# Side-chain swaps in a minibinder against a GST N-terminal domain-containing protein

The target is a GST N-terminal domain-containing protein from Acinetobacter variabilis: MKLCNNPRSRGMTLLPILKELQIEDQLEQVEVPFKDMHQPEYLQINPMGKVPCLVDQGVVISEMAAIIIYLADKYQDKGLAPALDDPRRGAYLKWIFFCHGPLTEYIDVKNLQVS

The starting design is a 94-residue minibinder: SEAIEALLAAFKDPSKREEAVEEARKMSAEEIIDAASEQARKDPSSRENVLDLLVRVLNEESEPYFERLVELFRGGDRVFYLVLLEIFYLFFFN

Predicted structure:
Amino acid sequence: MKLCNNPRSRGMTLLPILKELQIEDQLEQVEVPFKDMHQPEYLQINPMGKVPCLVDQGVVISEMAAIIIYLADKYQDKGLAPALDDPRRGAYLKWIFFCHGPLTEYIDVKNLQVS
Amino acid sequence: SEAIEALLAAFKDPSKREEAVEEARKMSAEEIIDAASEQARKDPSSRENVLDLLVRVLNEESEPYFERLVELFRGGDRVFYLVLLEIFYLFFFN
Repeated sequence: MKLCNNPRSRGMTLLPILKELQIEDQLEQVEVPFKDMHQPEYLQINPMGKVPCLVDQGVVISEMAAIIIYLADKYQDKGLAPALDDPRRGAYLKWIFFCHGPLTEYIDVKNLQVS
Repeated sequence: SEAIEALLAAFKDPSKREEAVEEARKMSAEEIIDAASEQARKDPSSRENVLDLLVRVLNEESEPYFERLVELFRGGDRVFYLVLLEIFYLFFFN
């Protein structure tokens, strides 16, 4: 399983998740420099030209929320994700999408204002 | 404590929300995060409100106190802990 990422990107928030799942040694972490994200070699992997991107047995998964949900569900024995029939699953999905959508946008705006 | 309960109640009310955020920002980072941590521990139903308030008041001074909050909930509610962990890294390691 391969994770394409960049040390200056929001994809770095995946690293604590990999640690909590205890799967850091089960992934090849590949650095993609920003200059390479629109090069043919990377666009062949992820046509959106963005990081992070997870490749698992030929399946390409992009978007922070999707990668977190995929990994936590794949490693259910680690107990980070509620089961599909757990009444808390709706709140779980809401907060993951909140973190990697509106909250990320809010932080980006705040940082531009604070310099 | 009683101050944080009143602040969260005002924050839930859309007509009072901006005032509640302004009042929270007058508290030191240590004061607001420690009070919110106590409230989240004592009343699990308040946890979403606590998160929503904190993300509006976190700043550069907040990091060590928010890190304590994250560690306090390690091994607790897994959904709440995961969200705290992601908020921490979004604010402090980007």

The site is mostly helical. Binder helix 6 lies against target P16, I17, Y92, W95 and L103, while helix 4 meets target K94 and W95, and helix 5 reaches target E20. All structures and binding outcomes here are computed predictions, and none is measured. Each candidate carries one swap in the binder and is compared with the running best.

## E48D

E48D is predicted to boost binding and becomes the running best. On helix 4, the glutamate forms a salt bridge with target K94 and rests against target W95. The shorter aspartate keeps the bridge and hydrogen-bonds to W95, suggesting that its carboxylate is placed to serve both. Binder R78 also gains a salt bridge to target E20, which may contribute.

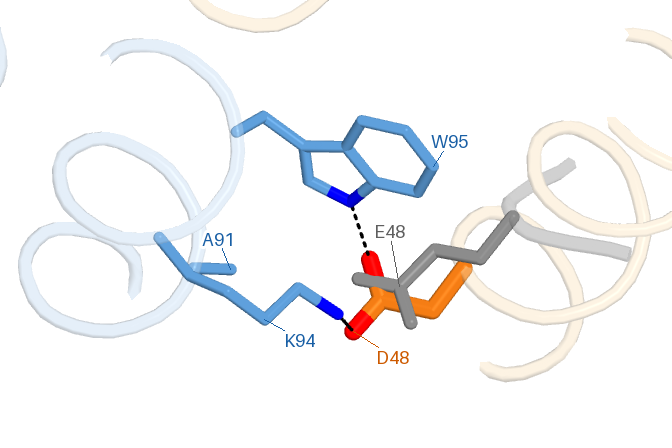
E48D beside target A91, K94 and W95, with the old side chain gray, the new one orange and target residues blue. These views use one predicted model apiece and draw its polar contacts as dashes; a bond that most other predictions lack is treated as absent in the text.

## L85F

With L85F, computed binding goes down sharply. The helix 6 leucine only grazes target P16, I17 and E20, whereas phenylalanine presses against P16. Elsewhere, binder E86 gains contact with target C99 and binder V55 loses target L103. The ring may be too bulky for the helix to sit as before.

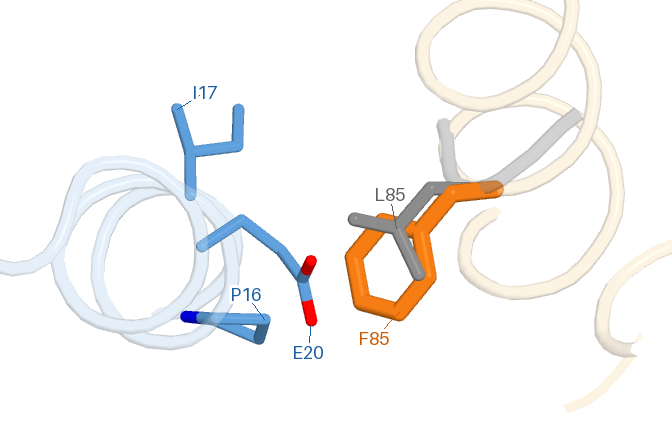
L85F with target P16, I17 and E20.

## D48M

D48M underperforms in silico. Methionine lies against target W95 but gives up the aspartate's hydrogen bond to it and the salt bridge to target K94. Nonpolar contact appears to be a poor substitute for those polar links.

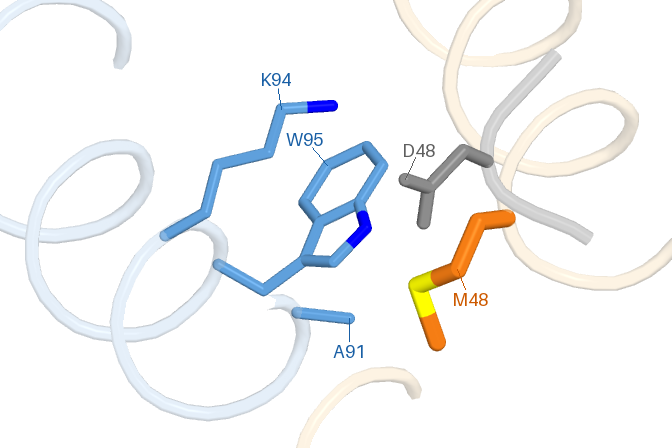
D48M with target A91, K94 and W95.

## R78Y

The R78Y candidate is expected to be a weaker binder. This helix 6 arginine pairs with target E20, hydrogen-bonds to the backbone of target K78 and touches target L80. Tyrosine spreads over target G79 through P82 and R88 and hydrogen-bonds to target D86, while binder L82 loses L80. The broader contact apparently cannot repay the lost charge pair.

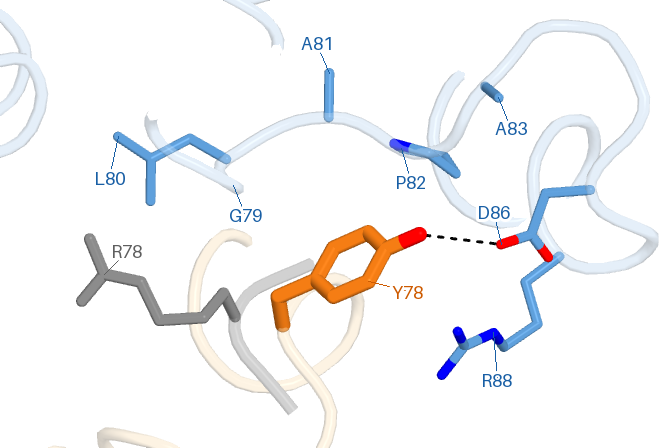
R78Y with target G79, L80, A81, P82, A83, D86 and R88.

## Y89R

Y89R is predicted to bind far more weakly. Both side chains lie against target T13 and P16 from helix 6, so the contacts alone do not explain the drop. An aromatic ring may cover proline better than a flexible, charged chain does, and nearby target R10 could make positive charge unwelcome.

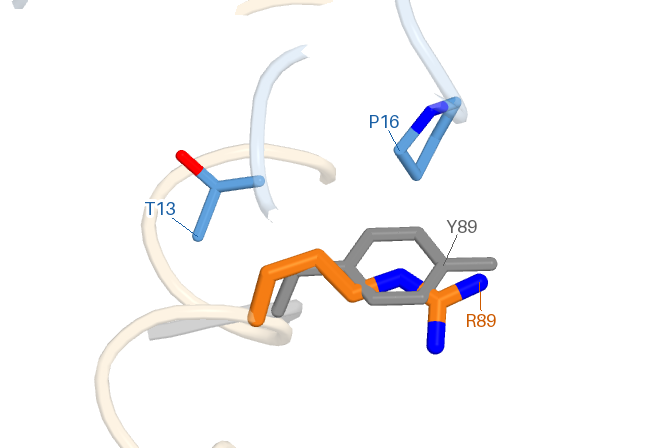
Y89R with target T13 and P16.

## D48Y

Computed binding goes down with D48Y. Like methionine, tyrosine rests on target W95 while losing the aspartate's hydrogen bond and its bridge to target K94. Together the swaps suggest that this position needs an acid more than a large surface.

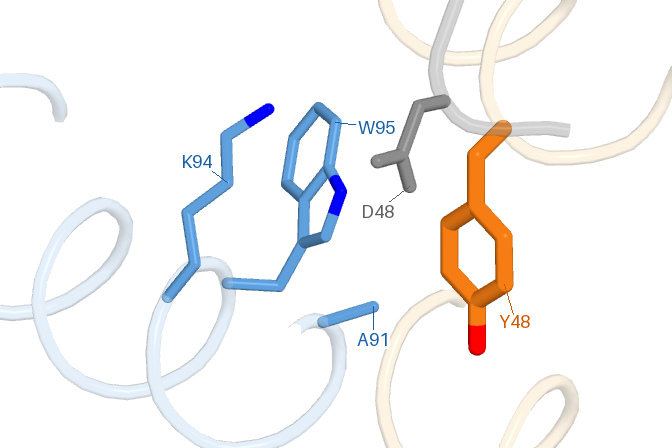
D48Y with target A91, K94 and W95.

## R74G

R74G is predicted to diminish binding. Removing this helix 5 side chain ends its salt bridge to target E20, and the glycine only brushes target R88. Binder F80 finds target R88, A91 and Y92, but binder R78 loses E20 and L80, and binder V55 loses L103. Leaving E20 without either arginine is a plausible cause.

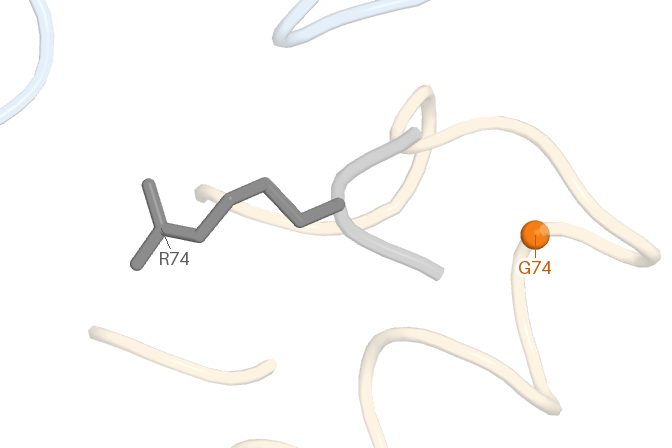
R74G, with the old binder laid onto the new pose and no target residue close enough to draw.

## F91D

F91D underperforms badly in silico. The helix 6 phenylalanine covers target L103 and I107, and with aspartate no reliable pose emerges. A small, charged group would probably leave this hydrophobic patch uncovered and be costly to bury against it.

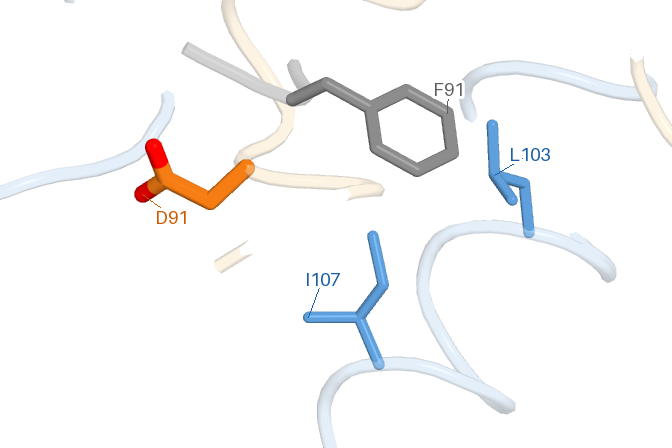
F91D with target L103 and I107.

## R74L

The R74L candidate is expected to be a much weaker binder. Its placement on the target is uncertain, so its contacts cannot be read. Leucine, like glycine, cannot replace the arginine's salt bridge to target E20, though why it fares worse than glycine is unclear.

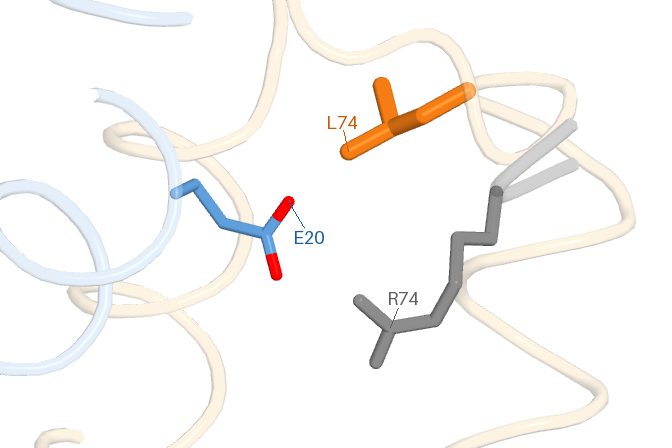
R74L laid onto the earlier design's pose, with target E20.

## R78A

R78A is predicted to bind more weakly. Alanine still touches target L80 but loses the bridge to target E20 and the hydrogen bond to the backbone of target K78. As with tyrosine, the arginine's polar reach seems to be what is missed.

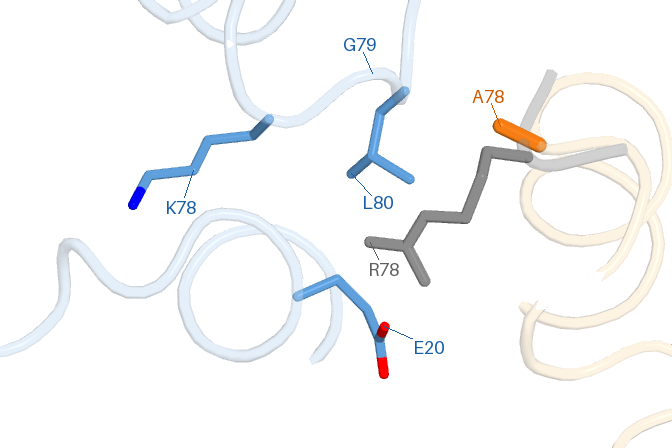
R78A with target E20, K78, G79 and L80.

## L90E

L90E leaves computed binding about unchanged and is not carried forward. The helix 6 leucine sits against target C99, H100 and L103. Glutamate keeps L103, forms a salt bridge with target R10, and touches and hydrogen-bonds to target T104.

The pose also shifts. Binder D34 and R41 pair with target K19 and E20, respectively, and binder Y65 meets target Y106, while binder D48 and L51 lose their hold on the target's K94–W95 patch. These gains and losses appear to cancel.

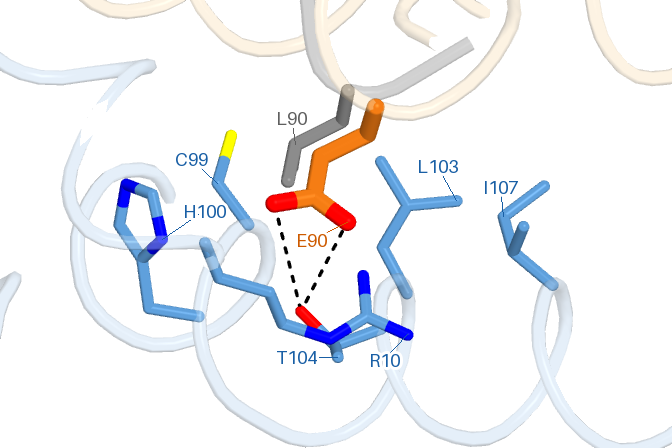
L90E with target R10, C99, H100, L103, T104 and I107.

## L90V

L90V outperforms in silico and becomes the running best. Valine keeps the leucine's contacts with target C99 and L103, trades H100 for T104, and adds a backbone hydrogen bond with target R10. Binder E86 and I87 now reach C99, although binder V55 loses L103. The smaller nonpolar side chain may let helix 6 settle closer.

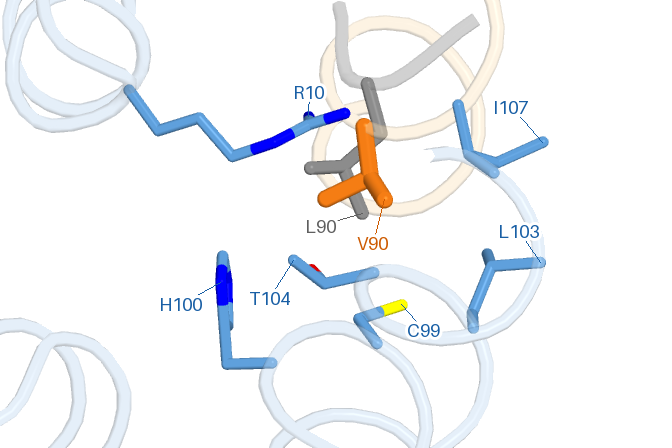
L90V with target R10, C99, H100, L103, T104 and I107.

## R78K

R78K is predicted to diminish binding. Lysine touches target G79 and L80 and hydrogen-bonds to the backbone of target K78, but lacks the arginine's bridge to target E20. Binder L82 and F93 also lose target Y92 and T13, respectively. Positive charge alone seems insufficient, perhaps because reaching E20 takes arginine's longer, forked tip.

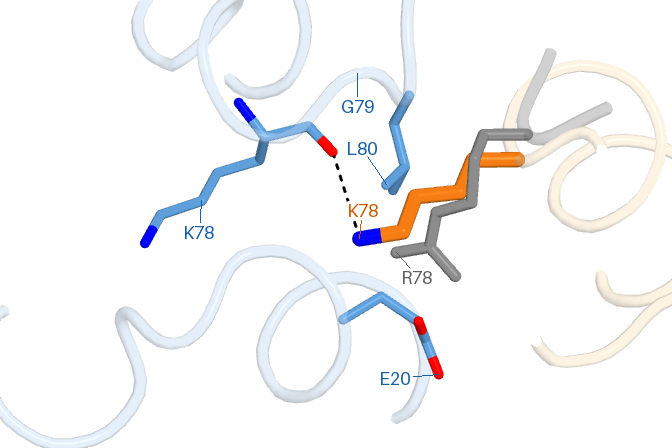
R78K with target E20, K78, G79 and L80.

## L51R

Computed binding goes down steeply with L51R. The helix 4 leucine rests on target W95, and the arginine candidate yields no trustworthy pose. The swap probably spoils a hydrophobic contact while bringing positive charge close to target K94.

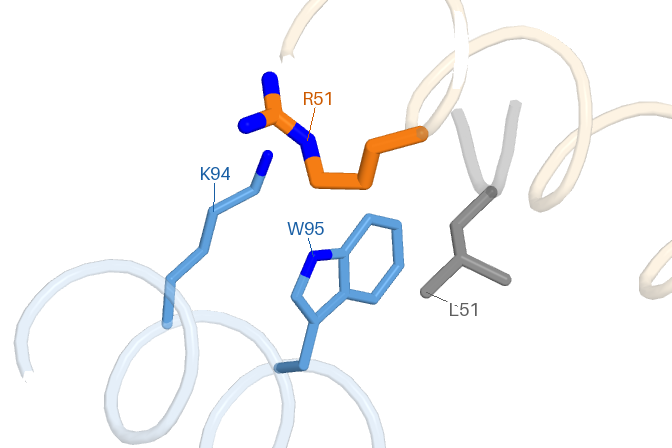
L51R laid onto the earlier design's pose, with target K94 and W95.

## V83I

V83I is predicted to bind more tightly and becomes the running best. From helix 6, valine lies against target W95, while isoleucine also reaches target A91 and Y92. One extra carbon appears to fill a nonpolar gap while preserving the branched shape.

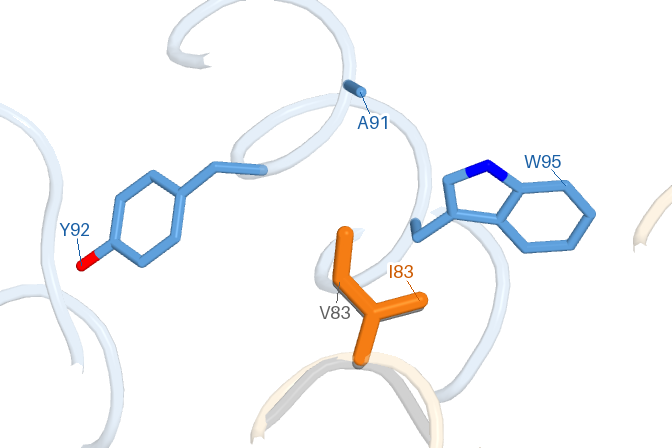
V83I with target A91, Y92 and W95.

## E86L

E86L underperforms in silico. The helix 6 glutamate touches target C99 and hydrogen-bonds to target H100. Leucine keeps C99 and adds target I17 and I96, but cannot make that bond, and binder I83 loses target A91. Even in these nonpolar surroundings, the histidine seems to need a polar partner.

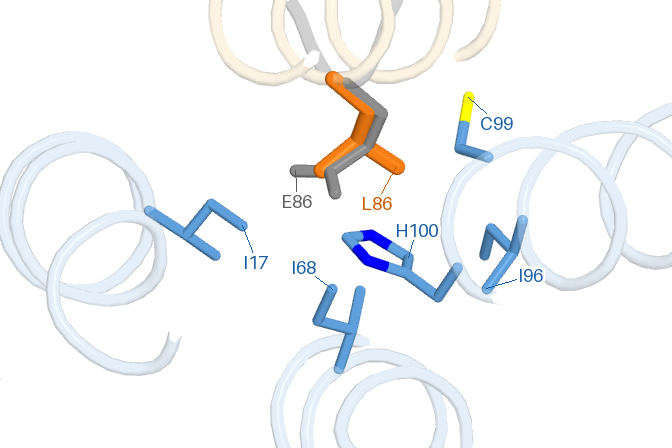
E86L with target I17, I68, I96, C99 and H100.

## What the target wants from a binder

The best design overall carries E48D/V83I/L90V. It has a confidently modelled interface and is predicted to bind far more tightly than the starting design.

Its sequence is: SEAIEALLAAFKDPSKREEAVEEARKMSAEEIIDAASEQARKDPSSRDNVLDLLVRVLNEESEPYFERLVELFRGGDRVFYLILLEIFYVFFFN

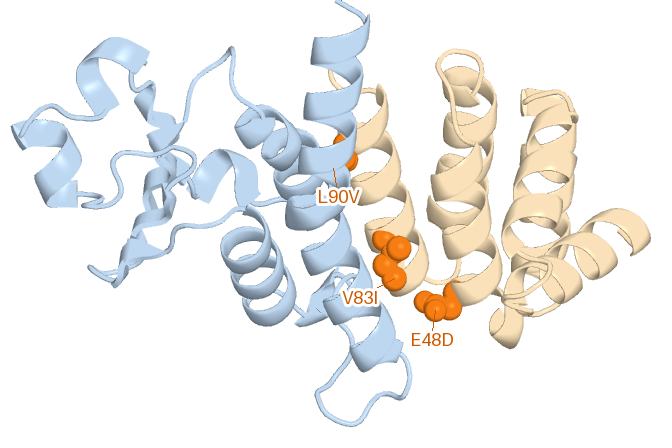
The final complex, with the target pale blue, the binder pale orange and the side chains of E48D/V83I/L90V as orange spheres.

The predictions favor closely fitted hydrophobic side chains at the heart of the interface. Binder L51 and I83 cover target W95, compact V90 fits against target C99 and L103, and the rings of binder Y89 and F91 cover target P16 and the L103–I107 patch, respectively.

They also favor specific polar partners: aspartate at binder position 48 for target K94 and W95, arginines at 74 and 78 for target E20, and glutamate at 86 for target H100.

The modelled results argue against arginine at binder positions 51 and 89, aspartate at 91, a bulky ring at 85, and even lysine at 78. Small adjustments that preserve side-chain chemistry give the predicted gains, while trading a salt bridge or hydrogen bond for more nonpolar contact repeatedly lowers computed binding.